# Side-chain requirements of a minibinder for a fibronectin type-III domain

A surface of β-strands and short loops poses an awkward chemical problem. Nonpolar side chains, charges and backbone polar groups lie close together, and a partner must cover the first while compensating the others for lost water. Here that surface belongs to a fibronectin type-III domain of mouse receptor-type tyrosine-protein phosphatase delta.

The target sequence is: PPGTPVVTESTATSITLTWDSGNPEPVSYYIIQHKPKNSEEPYKEIDGIATTRYSVAGLSPYSDYEFRVVAVNNIGRGPASEPVLTQTSEQ

The starting minibinder, of 89 residues, is: LPPLSEMSPEDVARLIERIARTRNMLGPMRQMRRMSAREIRRLLRLVRRYLRETAGDPAKRKARQAARVFARVVAEVLEERAAEEAAQQ

Co-folded model of the target and the binder:
């Protein structure tokens, strides 16, 4: 699995995550799973990420979110990283 | 911890371990915006030193994961800053 992401930028409406691939094996792309903190909703997913950094936009200001990263390779979808909890900035 | 531009190797180790626990790099990112390419290059050397010195130590596996992310981000900022400085007269 990829390493747990680190928050490298935060605005009122976005969180930028950066992570380590964790392995030498090729990764085809990444998925970011996200949802509000302590929500019972299913994760929303952002598919087809070819990089190890991504900015999740469209978030509410001053709000707590949970993020995880999943690597997808030629065999299939791997396990999700440990979650990261963080808060967007105020407007 | 002292400013990034003034950190000892021991200070950088403490910062890395804090990043590993908090998963938060916002403070360091803000500081790097105000640092020269030379200062960022020194920081990068210290982060890479941490990776070398802790290699193979199972107690430091999570810290090394954080350090690898930190090193990549620092290297990216360095590349941008060095290009900006080269473009100035």
């Amino acid at each position: 699995p990829p390493g747990t992401p680190v928050v490298t930028e935060s605005t009122a409406t976005s969180i930028t995550l950066t992570w380590d691939s964790g392995n030498p094996e090729p990764v085809s792309y990444y998925i970011i799973q996200h949802k509000p903190k302590n929500s019972e909703e299913p994760y929303k997913e952002i598919d087809g990420i070819a990089t190890t950094r991504y900015s999740v936009a469209g978030l509410s200001p001053y709000s707590d979110y949970e993020f995880r990263v999943v690597a997808v390779n030629n065999i299939g979808r791997g396990p999700a990283s440990e979650p990261v909890l963080t808060q967007t900035s105020e407007q | 911890l002292p400013p990034l531009s003034e950190m000892s190797p021991e200070d950088v180790a403490r910062l890395i371990e804090r990043i590993a626990r908090t998963r938060n790099m916002l403070g360091p990112m803000r500081q790097m915006r105000r640092m020269s390419a030379r200062e960022i290059r020194r920081l990068l050397r210290l982060v890479r030193r941490y990776l070398r010195e802790t290699a193979g130590d199972p107690a430091k596996r999570k810290a090394r994961q954080a350090a690898r992310v930190f090193a990549r981000v620092v290297a990216e900022v360095l590349e941008e800053r060095a290009a900006e400085e080269a473009a100035q007269q």

All structures and binding effects, however plausible, are computed rather than measured. Each step makes substitutions in the reference, meaning the best binder so far, and only improvements are carried forward.

## Helix 4 and the loop between helices 1 and 2

At first look, Gln65→Gly with Glu76→Ile seems to hurt predicted binding. In helix 4, Glu76 forms a salt bridge with target Arg53, which isoleucine merely grazes. Glycine gives up faint contacts with target Gly3 and Asp20 and may loosen the helix, so either substitution could be responsible.

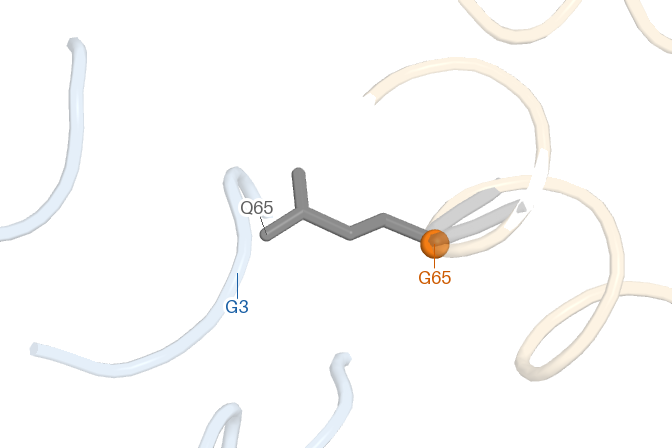
Gln65→Gly beside target Gly3, with the old side chain gray, the new residue orange and the target blue. Here and below, any dashes link polar atoms that lie close in one sampled model; only those that persist from model to model count as bonds in the text.

With Arg23→Glu and Val73→Ser in place, affinity is expected to fall sharply. In the reference, loop residue Arg23 hydrogen-bonds to the target backbone at Thr4 and Pro5 and lies against Thr4, Val6 and Val84, while binder Val73, in helix 4, is peripheral. The variant cannot be placed reliably, but glutamate's side chain could not donate those bonds.

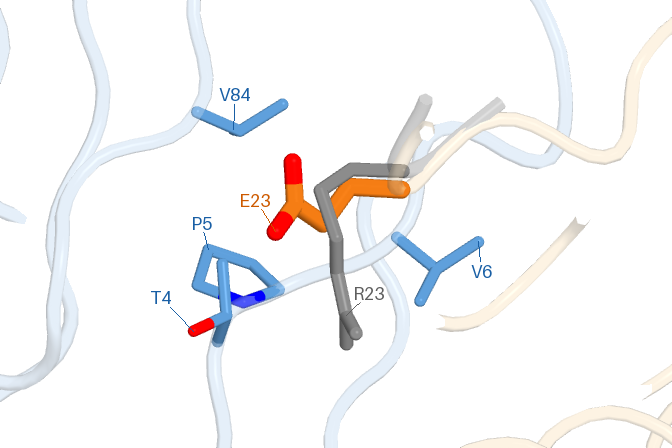
Arg23→Glu with target Thr4, Pro5, Val6 and Val84.

With Met25→Trp and Leu26→Arg, modelled binding weakens greatly. Met25 covers target Val6 and Thr8 and pairs its backbone with Val7, while Leu26, in binder helix 2, follows the target strand from Val7 to Ser10. No dependable complex emerges, perhaps because added bulk or charge prevents this close approach.

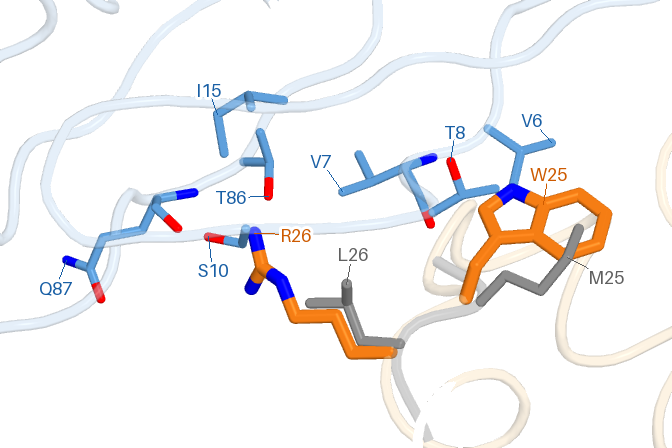
Met25→Trp and Leu26→Arg overlaid on the reference pose, near target Val6, Val7, Thr8 and Ser10.

In the Arg23→Trp, Val69→His variant, the binder's predicted hold is much weaker. Tryptophan preserves the packing and the backbone bond to target Val7, but not the hydrogen bonds to Thr4 and Pro5. On helix 4, His69 bonds to target Thr18 and leaves Asp20, whose salt bridge passes from binder Arg68 to Arg72. Met25 also loses target Thr8, suggesting a wider disturbance.

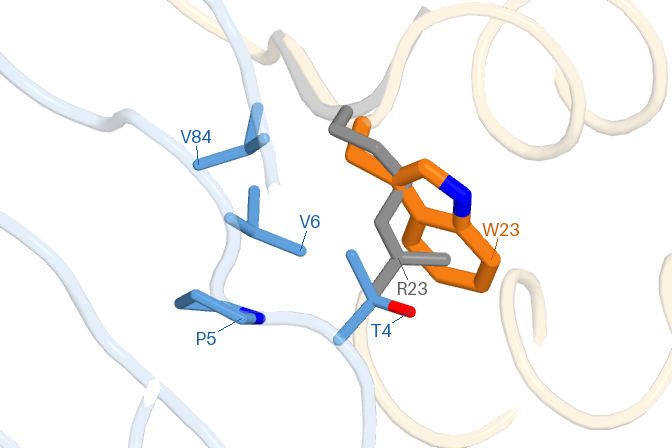
Arg23→Trp with target Thr4, Pro5, Val6 and Val84.

Within the binding loop, Arg23→Glu with Asn24→Trp strongly disfavors computed binding. Asn24 only brushes target Val6 and Val7, and the variant has no trustworthy pose. A second loss involving Glu23 suggests that negative charge sits poorly near the target's backbone carbonyls, although neither step isolates it.

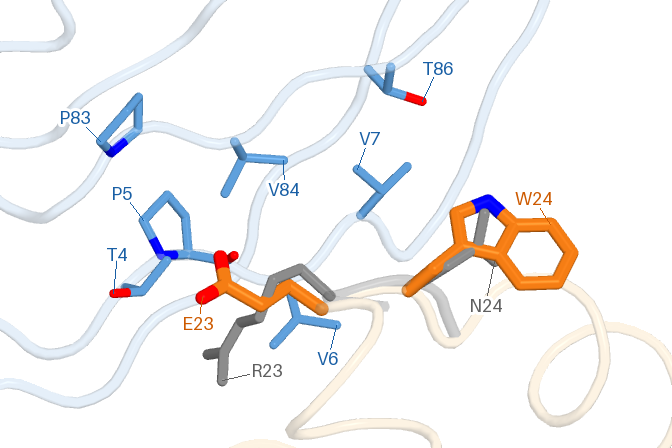
Arg23→Glu and Asn24→Trp overlaid on the reference pose, near target Thr4 to Val7, Val84 and Thr86.

## Around target Val6, Val7 and Thr86

The predicted effect of Ile19→Ser with Gln65→Phe is severely detrimental. Ile19, in helix 1, rests on target Val6, a nonpolar contact that a small, polar serine is unlikely to sustain. Phenylalanine could also crowd the rim near target Gly3, but the variant's placement is too uncertain to tell.

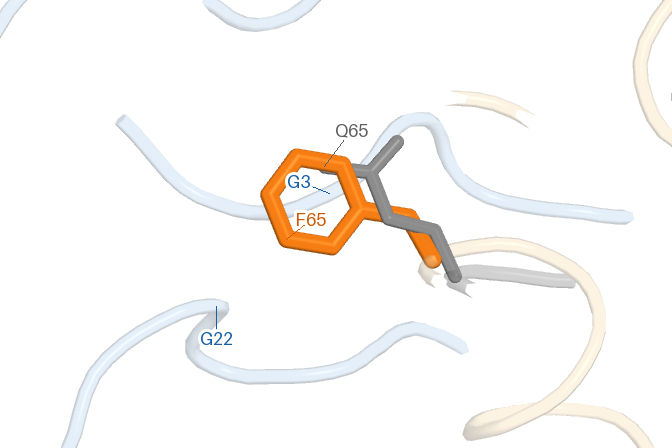
Gln65→Phe with target Gly3 and Gly22.

On inspection, Asn24→Gln with Leu26→Thr seems to help predicted binding, and this variant becomes the reference. Longer by a methylene, Gln24 settles against target Val7 and hydrogen-bonds to Thr86. Binder Thr26 keeps target Val7 to Glu9 but releases Ser10. On helix 4, Arg72 gains a bond to target Thr18, while Arg68 and Val69 lose some packing. Glutamine's reach is a plausible cause, though threonine may contribute.

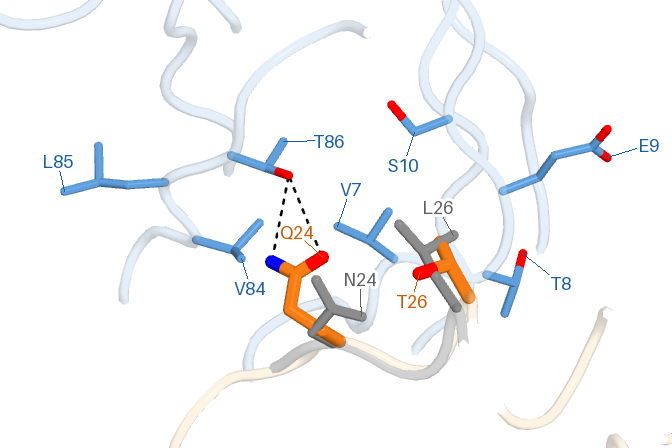
Asn24→Gln and Leu26→Thr with target Val7 to Ser10 and Val84 to Thr86.

Given Gln24→Tyr and Val69→Tyr, affinity is expected to decrease greatly. Tyr24 still reaches target Val7 and Thr86, and Tyr69 adds hydrogen bonding to target Asp20. However, binder Arg68 loses its salt bridge to that aspartate. The contacts explain so large a decline only partly, and accommodating the rings may carry a further cost.

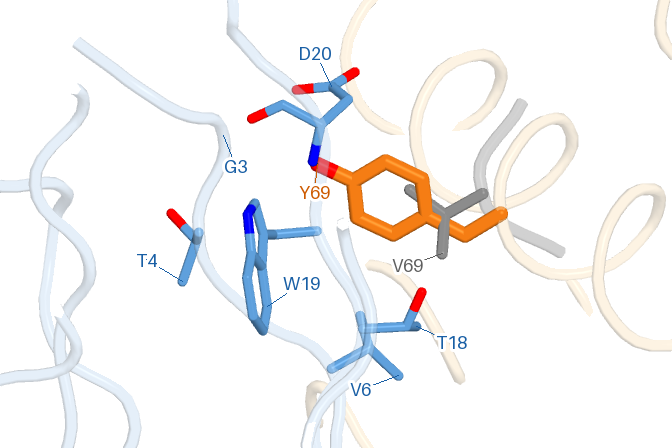
Val69→Tyr with target Val6, Thr18, Trp19 and Asp20.

With Ile19→Val and Gln24→Asp, modelled binding weakens. Both side chains shorten: Val19 scarcely reaches target Val6, while Asp24 skims target Val7 and lacks the bond to Thr86. Target Thr18 regains binder Val69 but loses its bond from Arg72. Insufficient reach at either substituted position is a reasonable inference.

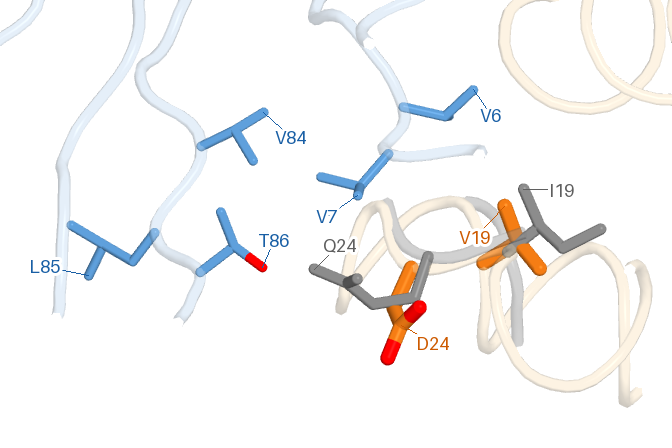
Ile19→Val and Gln24→Asp with target Val6, Val7 and Val84 to Thr86.

In the Ile19→Leu, Glu76→Tyr variant, the computed hold on the target is far weaker. Leucine, although an isomer of isoleucine, makes no lasting contact with target Val6, and tyrosine forfeits the salt bridge to target Arg53. New links from binder Gln24 to target Leu85 and from binder Arg72 to target Asp20 apparently cannot compensate.

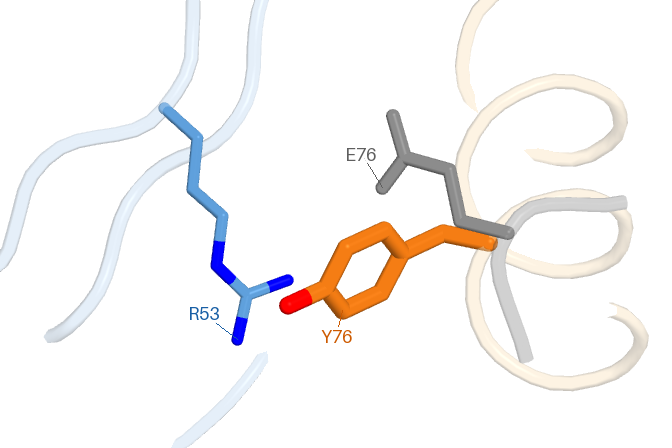
Glu76→Tyr beside target Arg53.

## The backbone pairing at target Val7 and its flanks

Within the binding loop, Gln24→Tyr with Met25→Asn heavily disfavors predicted binding, leaving no credible arrangement of the complex. Asparagine is shorter and more polar than methionine and probably covers target Val6 and Thr8 poorly. Tyr24, which replaces the amide bonded to target Thr86, has already accompanied a large loss and may share responsibility.

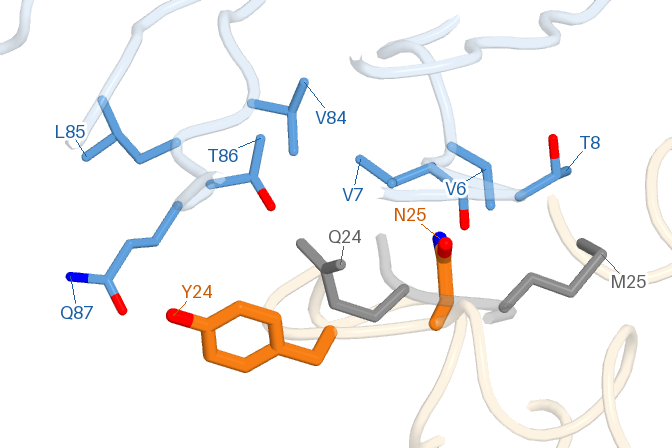
Gln24→Tyr and Met25→Asn overlaid on the reference pose, near target Val6 to Thr8 and Val84 to Gln87.

The modelled effect of Arg23→Asn with Gln24→Val is roughly neutral, so the reference stands. Hydrogen bonds to target Thr4 and Thr86 disappear, as does packing between position 23 and target Val6. Yet Asn23 keeps its backbone bond to target Val7, against which binder Val24 still lies. The main chain at position 23 may therefore matter more than arginine's charge.

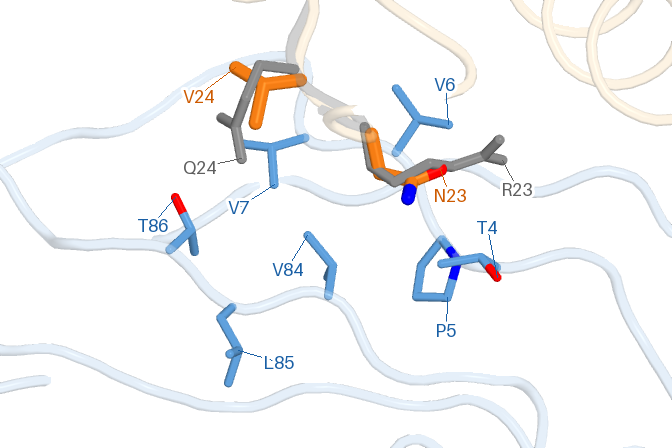
Arg23→Asn and Gln24→Val with target Thr4 to Val7 and Val84 to Thr86.

At a glance, Met25→Trp with Thr26→Met seems to hurt predicted binding badly. The original pair spans target Val6 to Glu9, whereas the variant finds no convincing position. Both Trp25 variants behave this way, which suggests, without proving, that an indole is too bulky beside the paired backbones.

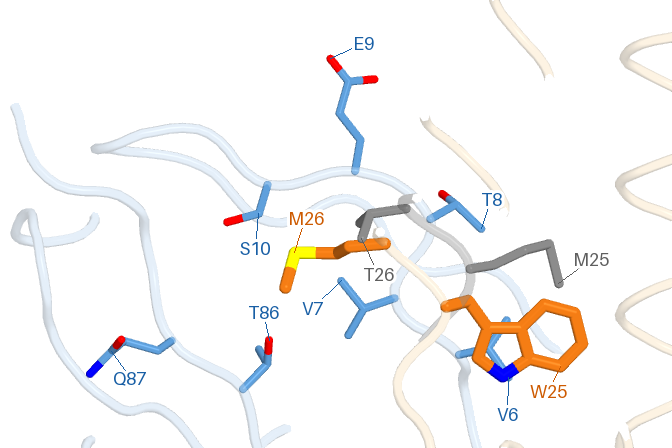
Met25→Trp and Thr26→Met with target Val6 to Ser10, Thr86 and Gln87.

Following Ile19→Leu and Gln24→Leu, affinity is expected to drop steeply. Leu19 again loses target Val6, and Leu24 meets target Val7 but cannot hydrogen-bond to Thr86. Binder Thr26 and Val69 also slip from target Thr8 and Asp20, respectively. Because the Val24 variant tolerates losing the same hydrogen bond, position 19 is the likelier cause.

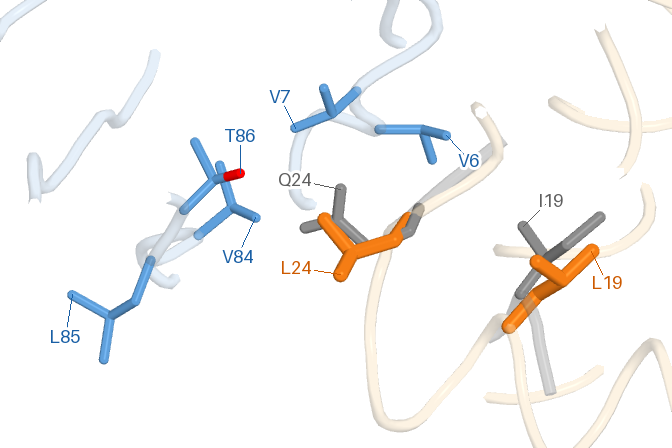
Ile19→Leu and Gln24→Leu with target Val6, Val7 and Val84 to Thr86.

With Arg23→Gly and Ala66→Val, predicted binding improves, and both substitutions enter the reference. Glycine sheds arginine's contacts with target Thr4, Val6 and Val84 but retains the backbone bond to Val7. Binder Thr26 now also pairs with that backbone, and Gln24 gains a bond to the main chain of target Leu85. On helix 4, Val66 lightly touches target Val6, unlike alanine, while Val69 trades target Val6 for Thr18. Glycine's flexibility may let the loop seat better, although valine's contribution cannot be separated.

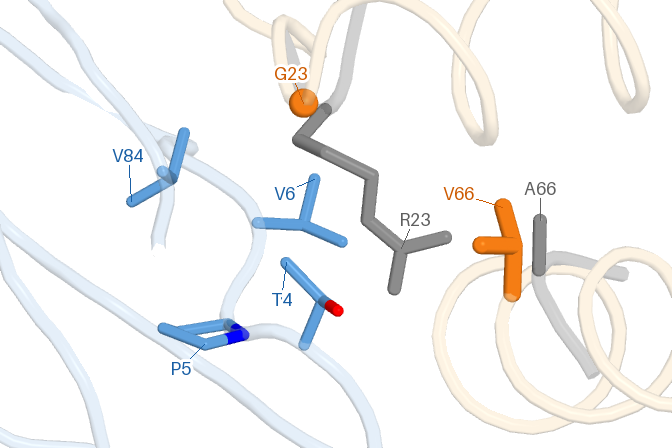
Arg23→Gly and Ala66→Val with target Thr4, Pro5, Val6 and Val84.

In the Ile19→Leu, Gln24→Arg variant, the binder's modelled hold is much weaker. Leu19 once more leaves target Val6, although binder Val66 moves against it. Arg24 bonds to target Thr86 but loses Val7 and Leu85, and binder Thr26 loses its backbone pairing. The recurring behavior of Leu19 suggests that shape matters here as well as hydrophobicity.

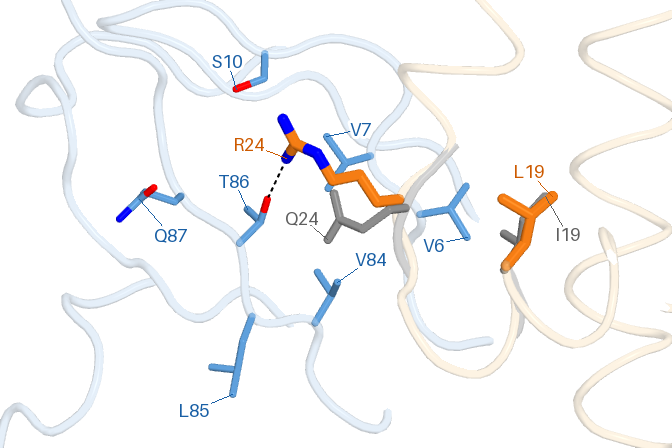
Ile19→Leu and Gln24→Arg with target Val6, Val7, Ser10 and Val84 to Gln87.

## The interface as a whole

The best design carries Arg23→Gly, Asn24→Gln, Leu26→Thr and Ala66→Val, and is predicted to bind far better than the starting design, through a confidently modelled interface.

Its sequence is: LPPLSEMSPEDVARLIERIARTGQMTGPMRQMRRMSAREIRRLLRLVRRYLRETAGDPAKRKARQVARVFARVVAEVLEERAAEEAAQQ

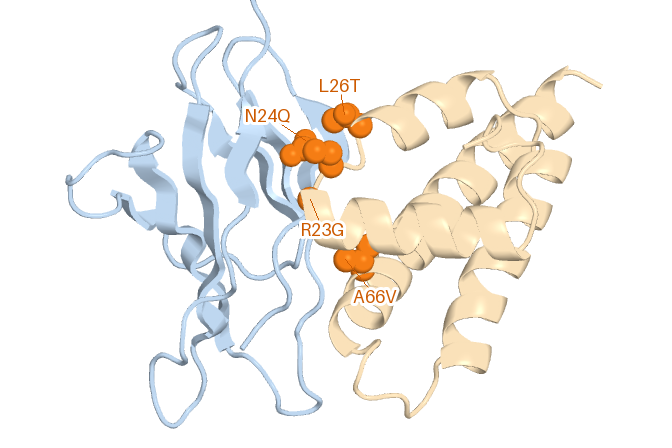
The final complex, with the target pale blue, the binder pale orange and the side chains that differ from the start as orange spheres.

The predictions favor a binder whose backbone pairs with target Val7 through positions 23, 25 and 26. The preferred segment has glycine at 23, a glutamine long enough to reach target Leu85 and Thr86 at 24, a flexible nonpolar methionine at 25 and a compact threonine at 26. Alongside it, binder Ile19 covers target Val6, with Val66 at the margin, and binder Met29 covers target Thr8.

On helix 4, they favor a small nonpolar Val69 against target Thr18 to Asp20, surrounded by polar partners: Arg68 for target Asp20, Arg72 for target Thr18, Trp19 and Thr52, and Glu76 for target Arg53.

They disfavor serine, valine or leucine at 19, glutamate or tryptophan at 23, aromatic rings at 24, 25 or 69, and loss of the negative charge at 76. Because the substitutions come in pairs, each preference is an inference, firmest where the same predicted loss recurs with different partners, as it does for Leu19, Glu23, Tyr24 and Trp25.